The target is a type II toxin-antitoxin system PemK/MazF family toxin from Ignavibacteriota.

Target sequence: MSRIDPVPPKYGEVWLVESREEESASDLWPAVVISSDAMEQMPLRLVAKIKNFQKGSGLWCVEVPQEKSSGLDQPAVVDAMQICSIETGRCRKRLGRLPADCMVEVAAAVAILVEHE

Starting nanobody sequence: QVQLVESGGGLVQAGGSLRLSCTASGRTSSINAMAWFRQAPGKEREFLATVLWSDGWTYYMDSVKGRFTISRDKGKNTVYLQMDSLKPEDTAVYYCTATNWDPINTRYWGQGTQVTVSS

The two are predicted to dock like this:
């Protein structure tokens, strides 16, 4: 997989990304790419973190459909409040892709949070 | 809560092998990944390897790739670290961790097991 892979992370794909929440490296966390593929050549992606579903999630959390295409084996949500920029080299494993209608909901949540009309 | 108990540490000669085990108990259904770290005297804690709980995908730091193998047995809620070709610089306390992707409590730690590699 290493010769042609990794393929650049694309909009709507779910990846395990290397996030440094402690000084030690290699804490892997699931996230969905929310930045446009028009910027595919950039060394950065905008991602929204995915977390296990918990009751009481805010309106900015979008439920992930329970389909194998997402690559998630537990009930999960996209947390539109937890957006970050990540280098493409920190995207370590592609888990899958969210359905287009799920991504519409994610985009809507982000739009509300940034007060886009 | 998840509780983790490591075993299998000890004294071994350089070039030898050890197999560490770590068994999870408690709310184990929420585990997304398990991993091994180590901390040598006077050094920062070092990530070594992780295994994804769902499909067994593994990721290794370059320093141990090819010598260490992480594996898991979902039925026993157990992760293993097979350590081969051990060197004195592998001497450390080895820690098992379990991660859920919960934003509040994302990582649980065991108490650690000592591995000492003599020359």
């Amino acid at each position: 997989m290493s010769r042609i892979d990794p393929v650049p992370p694309k909009y709507g794909e779910v990846w395990l990304v290397e996030s440094r929440e402690e000084e030690s490296a290699s804490d892997l966390w699931p996230a969905v790419v929310i930045s446009s593929d028009a910027m595919e050549q950039m060394p950065l992606r905008l991602v929204a973190k995915i977390k296990n579903f918990q009751k009481g999630s805010g309106l900015w959390c979008v439920e992930v459909p329970q389909e194998k295409s997402s690559g998630l084996d537990q009930p999960a949500v996209v947390d539109a409040m937890q957006i970050c920029s990540i280098e493409t080299g920190r995207c370590r494993k592609r888990l899958g892709r969210l359905p287009a209608d799920c991504m519409v909901e994610v985009a809507a949540a982000v739009a509300i949070l940034v007060e886009h009309e | 809560q998840v509780q983790l108990v490591e075993s299998g540490g000890g004294l071994v000669q350089a070039g030898g092998s050890l197999r560490l085990s770590c068994t999870a108990s408690g709310r184990t259904s929420s585990i997304n990944a398990m991993a091994w770290f180590r901390q040598a005297p006077g050094k920062e804690r070092e990530f070594l390897a992780t295994v994804l709980w769902s499909d067994g995908w593994t990721y290794y730091m370059d320093s141990v790739k090819g010598r260490f193998t992480i594996s898991r047995d979902k039925g026993k809620n157990t992760v293993y670290l097979q350590m081969d070709s051990l060197k004195p610089e592998d001497t450390a306390v080895y820690y098992c961790t379990a991660t859920n992707w919960d934003p509040i409590n994302t990582r649980y730690w065991g108490q650690g097991t000592q591995v000492t590699v003599s020359s």

All structures and outcomes described here are computed predictions, not measurements.

Assuming the binder acquires P103L/I104T in CDR3, the complex is predicted to be more stable. P103 rests against target K51, whereas L103 only grazes target K51 and Q82, and position 104 makes no steady contact either way. New hydrogen bonds appear elsewhere, from binder Y59 to target E18 and from binder N100 to target N52. The benefit may therefore be indirect, and it cannot be assigned to either mutation alone. Both enter the parent sequence, the best design so far, on which each new variant is built.

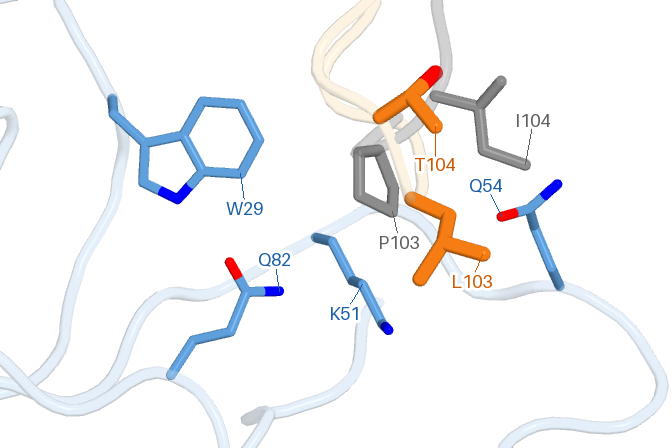
P103L/I104T near target W29, K51, Q54 and Q82, with old side chains in gray, new ones in orange and target residues in blue. Throughout, dashed lines are the polar contacts of just the one model drawn; the text goes by what most predictions agree on, which may be fewer bonds.

The predicted effect of L52F/T99K on target engagement is a large reduction. In the parent sequence, CDR2 residue L52 lies against target L16 and K93, while T99 in CDR3 has no lasting contact. The variant cannot be placed reliably on the target. A rigid ring may crowd the leucine's site, or the lysine may disturb CDR3.

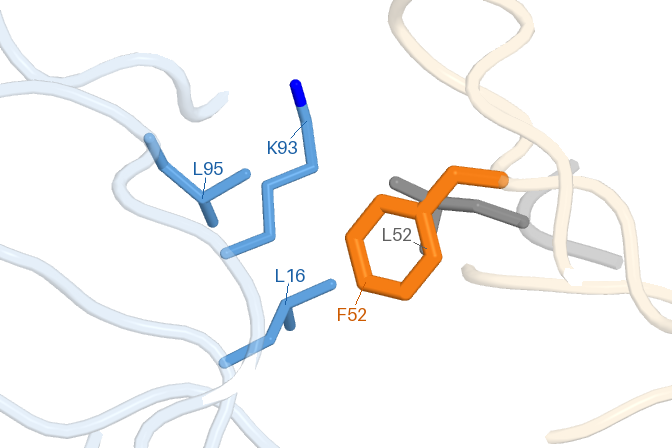
L52F beside target L16, K93 and L95.

The binder is changed by W101E/R107H in CDR3, and what follows for modelled binding is severe impairment. W101 normally covers target L16 and P30, hydrogen bonds to the backbone of target L28, and pairs its own backbone with that of target N52. R107 forms a salt bridge with target D27. No trustworthy pose remains, plausibly because glutamate brings charge to a nonpolar patch and the shorter, mostly neutral histidine replaces arginine poorly.

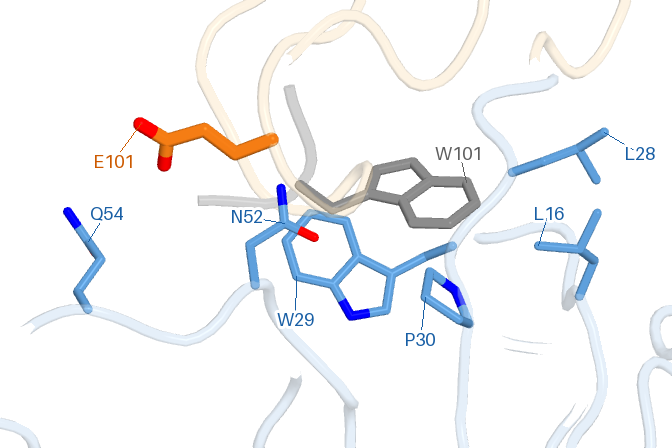
W101E laid onto the parent sequence's pose, among target L16, L28, W29, P30 and N52.

Relative to the parent sequence, N100R is predicted to bind about the same. This CDR3 position loses its hydrogen bond to target N52, and arginine finds no steady partner, which suggests that the bond is dispensable. The parent sequence keeps N100.

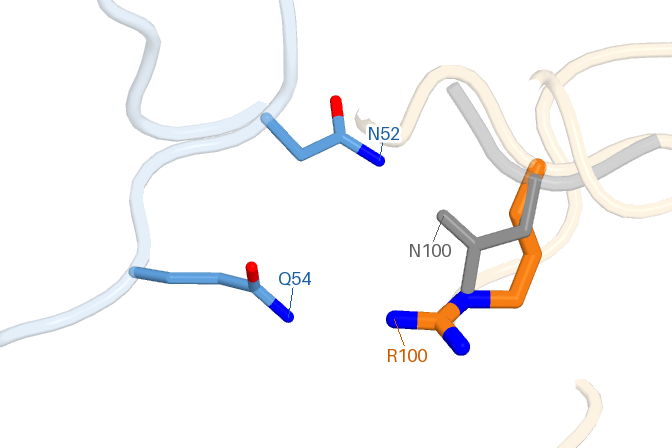
N100R near target N52 and Q54.

With L103V/R107Y in CDR3, the complex is expected to be less stable. V103 settles against target K51, which leucine only brushes. Y107 lies against target D27 and hydrogen bonds to it, but the salt bridge is gone. Losing that charge pairing is a plausible cost, although the two mutations are not separated.

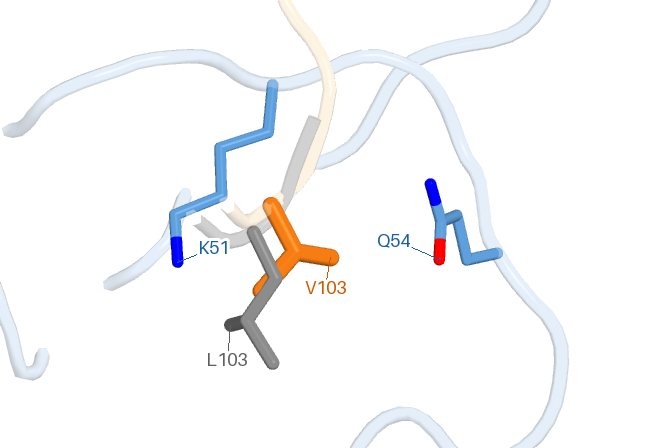
L103V beside target K51 and Q54.

Under N32Q/L52I, computed target engagement is sharply reduced. In the parent sequence, CDR1 residue N32 hydrogen bonds to target N52, and L52 contacts target L16 and K93. The variant has no dependable pose. Both mutations preserve chemical character, so the longer amide or the earlier branching of isoleucine may be a geometric mismatch.

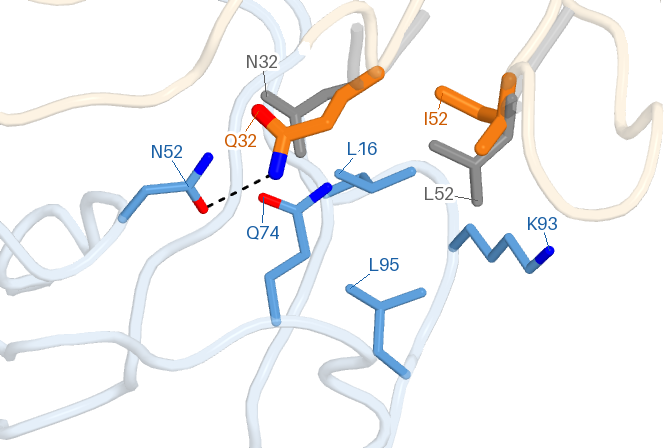
N32Q/L52I with target L16, N52, Q74, K93 and L95.

Changing the binder by D102M in CDR3 brings a large predicted impairment, with no well-defined complex. D102 only skims target K51 and N52, so its contacts do not explain the size of the loss. The aspartate may help shape the loop or complement the nearby positive charge.

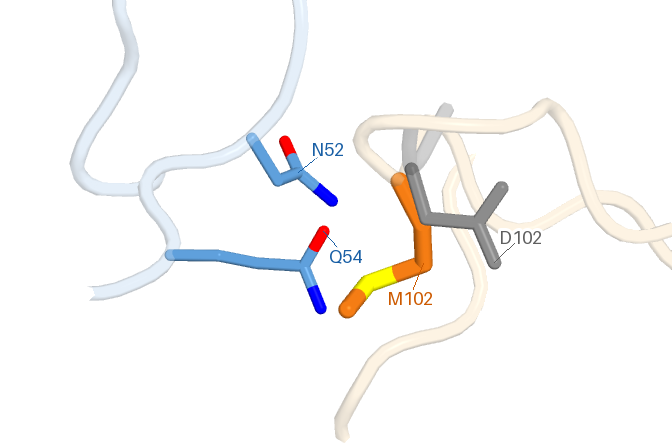
D102M near target N52 and Q54.

Compared with the parent sequence, S54P/R107K is predicted to bind far worse. S54 in CDR2 ordinarily sits against target D73, and R107 pairs with target D27, but the variant's placement is uncertain. Proline could distort the CDR2 backbone, while lysine keeps the charge without arginine's reach or hydrogen-bonding geometry. Either could be responsible.

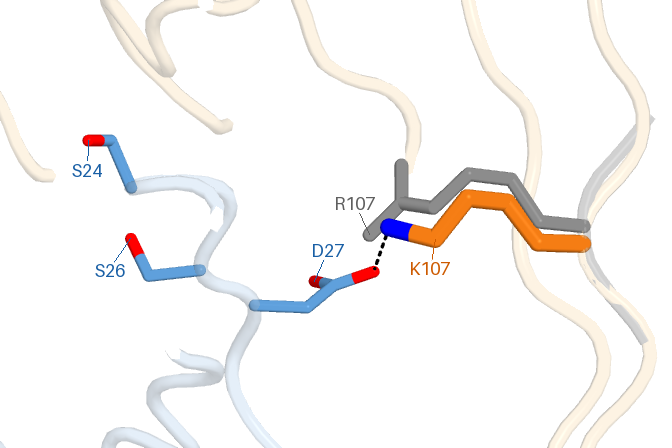
R107K beside target S24, S26 and D27.

If the binder takes on L52Y/Y59N in CDR2, the modelled complex is far less stable and has no reliable arrangement. Y59 in the parent sequence hydrogen bonds to target E18 and R92 and leans on target L28 and R92. Asparagine is probably too short to span these partners. Tyrosine at 52 also adds bulk and a hydroxyl where leucine meets target L16 and K93.

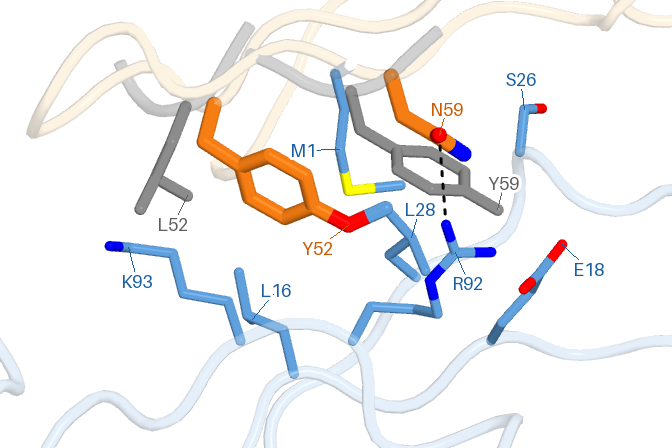
L52Y/Y59N among target L16, E18, L28, R92 and K93.

The computed effect of N100D/N105K in CDR3 is greatly reduced engagement. Beforehand, N100 bonds to target N52 and N105 rests on target W29. Afterwards, no contacts can be assigned with confidence. Since N100R loses the same hydrogen bond without a clear penalty, the negative charge at 100 or the lysine at 105 is a likelier cause than the missing bond.

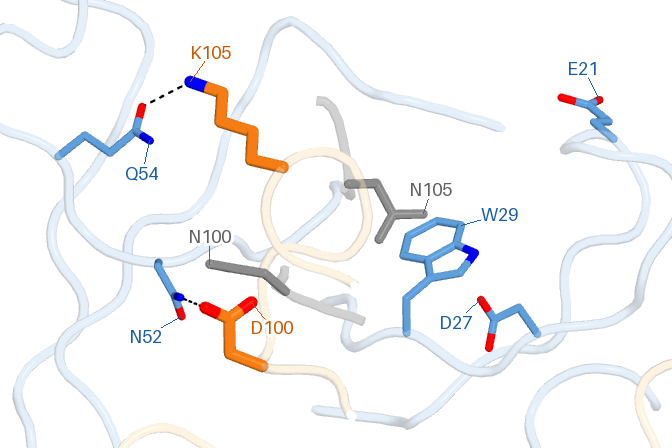
N100D/N105K with target E21, D27, W29, N52 and Q54.

The binder is changed by A33L in CDR1, and a large enhancement of predicted binding follows. Alanine has no steady contact, whereas leucine reaches target L28, and binder Y59 now also packs against target E18. The larger nonpolar side chain appears to fill unused space beside a hydrophobic target residue. A33L joins the parent sequence.

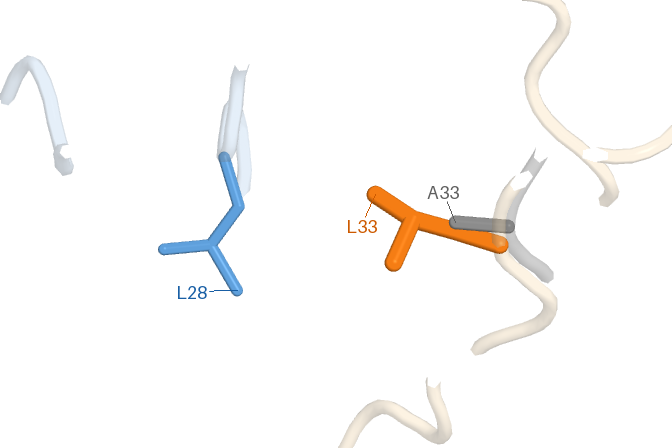
A33L next to target L28.

Relative to this parent sequence, S29F/N32F in CDR1 is expected to bind far worse. The backbone hydrogen bond from S29 to target Q74 gives way to a glancing contact. F32 lies on target L16 and P30 but gives up the hydrogen bond to target N52. Binder W101 gains contacts with target L72 and Q74, while binder S54, Y59 and N100 lose theirs with target D73, L28 and N52, respectively. The rings seem to shift the interface, adding some packing at the expense of the wider fit.

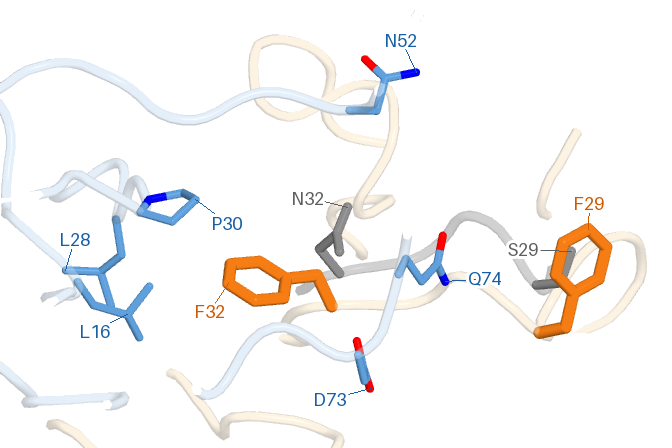
S29F/N32F among target L16, L28, P30, N52, D73 and Q74.

Assuming the binder acquires Y59H, the complex is predicted to be about as stable as before. Histidine keeps the hydrogen bond to target E18 and the packing against target R92, but loses the hydrogen bond to R92 and the packing against target E18 and L28. A smaller polar ring apparently covers the essentials at this CDR2 position. The parent sequence retains Y59.

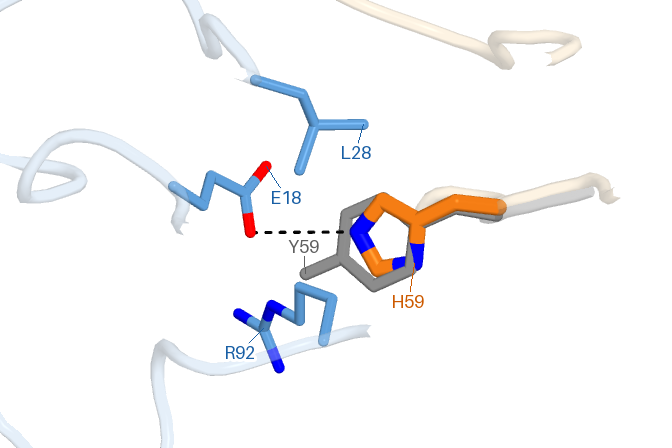
Y59H beside target E18, L28 and R92.

The effect of N32I/L33T on modelled engagement is a steep reduction, leaving no credible pose. Isoleucine cannot reproduce the side-chain hydrogen bond from N32 to target N52, and threonine is shorter and more polar than the leucine that reaches target L28. Both CDR1 mutations may contribute.

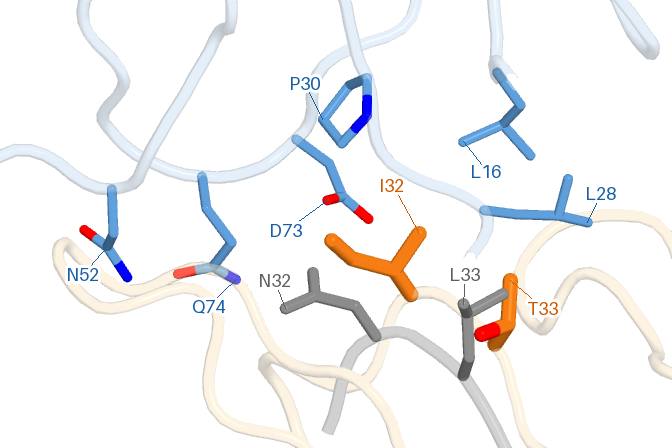
N32I/L33T with target L16, L28, P30, N52, D73 and Q74.

When the binder is changed by S30A/W101V, predicted binding is heavily impaired and the pose is unresolved. S30 in CDR1 only brushes target Q74, whereas W101 spreads over target L16, W29 and P30 and hydrogen bonds to the backbones of target L28 and N52. Valine has neither the indole's broad face nor its NH donor, making W101V the likelier cause.

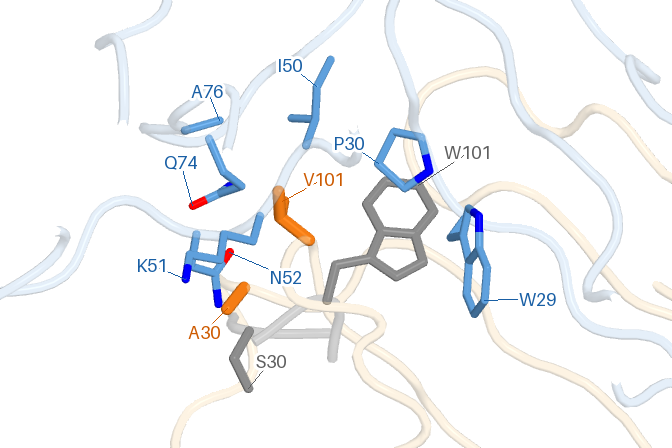
S30A/W101V near target W29, P30, K51, N52 and Q74.

Against the parent sequence, S30A/L103G is predicted to bind better. A30 has no steady contact in place of the faint one with target Q74. Position 103 trades side-chain packing on target K51 for a backbone hydrogen bond to target K49, and binder Y59 loses its contact with target L28. Glycine may let CDR3 bend into a more suitable shape, though its contribution is not isolated. Both mutations are carried forward, and the tolerance of S30A here further implicates W101V in the preceding variant.

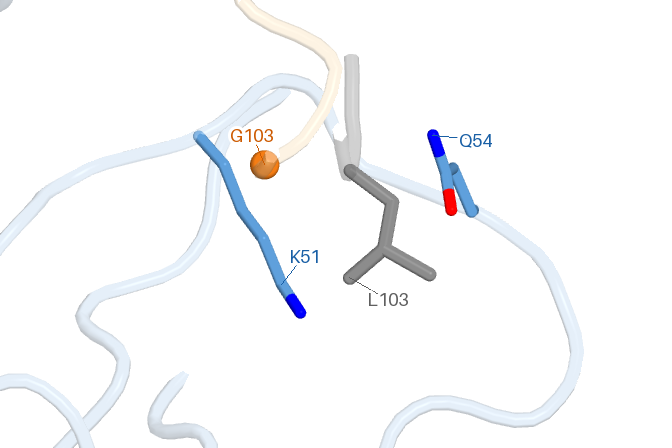
L103G near target K51 and Q54.

With N105Q in CDR3, the computed complex is less stable. N105 lightly touches target D27, L28 and W29, while the longer glutamine packs against target W29 and K49. The added contact does not explain the decline, and the mutation is not kept.

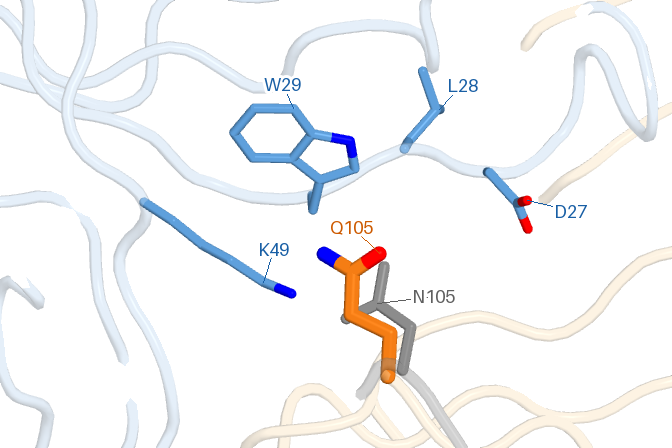
N105Q beside target D27, L28, W29 and K49.

The predicted effect of N32T on target engagement is a large reduction, and the binder can no longer be positioned with confidence. Threonine is polar, but its short, branched side chain probably cannot reproduce the amide's hydrogen bond to target N52. As a lone mutation, it shows that this CDR1 position is sensitive in its own right.

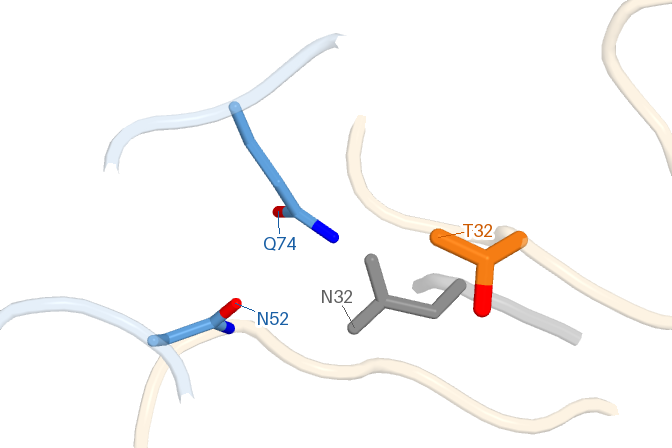
N32T near target N52 and Q74.

The best design overall carries S30A/A33L/P103G/I104T relative to the start. It is predicted to bind far better than the starting nanobody, and its interface is modelled with confidence.

Final sequence: QVQLVESGGGLVQAGGSLRLSCTASGRTSAINLMAWFRQAPGKEREFLATVLWSDGWTYYMDSVKGRFTISRDKGKNTVYLQMDSLKPEDTAVYYCTATNWDGTNTRYWGQGTQVTVSS

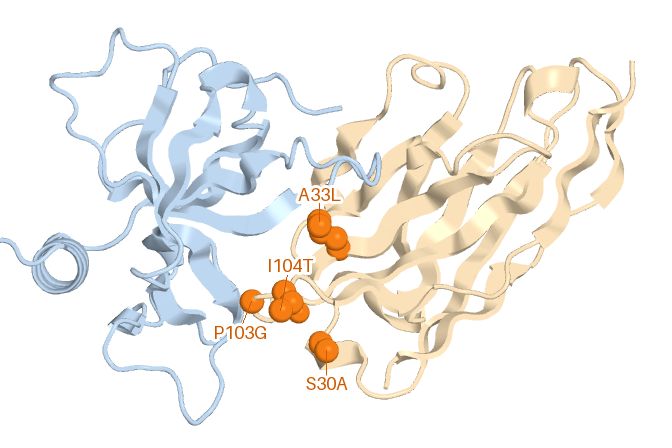
The whole final complex, with the target in pale blue, the binder in pale orange and side chains that differ from the start as orange spheres.

The predictions favor a binder that covers the nonpolar surface formed by target L16, L28 and P30. Binder W101 supplies a broad ring with a hydrogen-bond donor, and L52 and the unvaried W57 add packing from CDR2. Leucine at 33 reaches target L28 and gives the clearest gain from a single mutation. Framework residues F37 and F47 extend the contact onto the target loop around A25 and S26.

Around that surface, the predictions favor closely matched polar groups: asparagine at 32 for target N52, arginine at 107 for target D27, and tyrosine or histidine at 59 for target E18 and R92. Binder D55, also unvaried, pairs with target K93. In CDR3, the favored design keeps aspartate at 102 and has glycine at 103, whose backbones bond to target Q54 and K49, respectively. Position 100 tolerates arginine, and position 30 accepts alanine.

The predictions argue directly against N32T, D102M and, less strongly, N105Q. Every variant that replaces L52, W101 or R107 also fares worse, although always alongside a second mutation. Added bulk is favored where it appears to fill empty space, as at 33, and is best avoided where it would displace the hydrogen bond made by N32.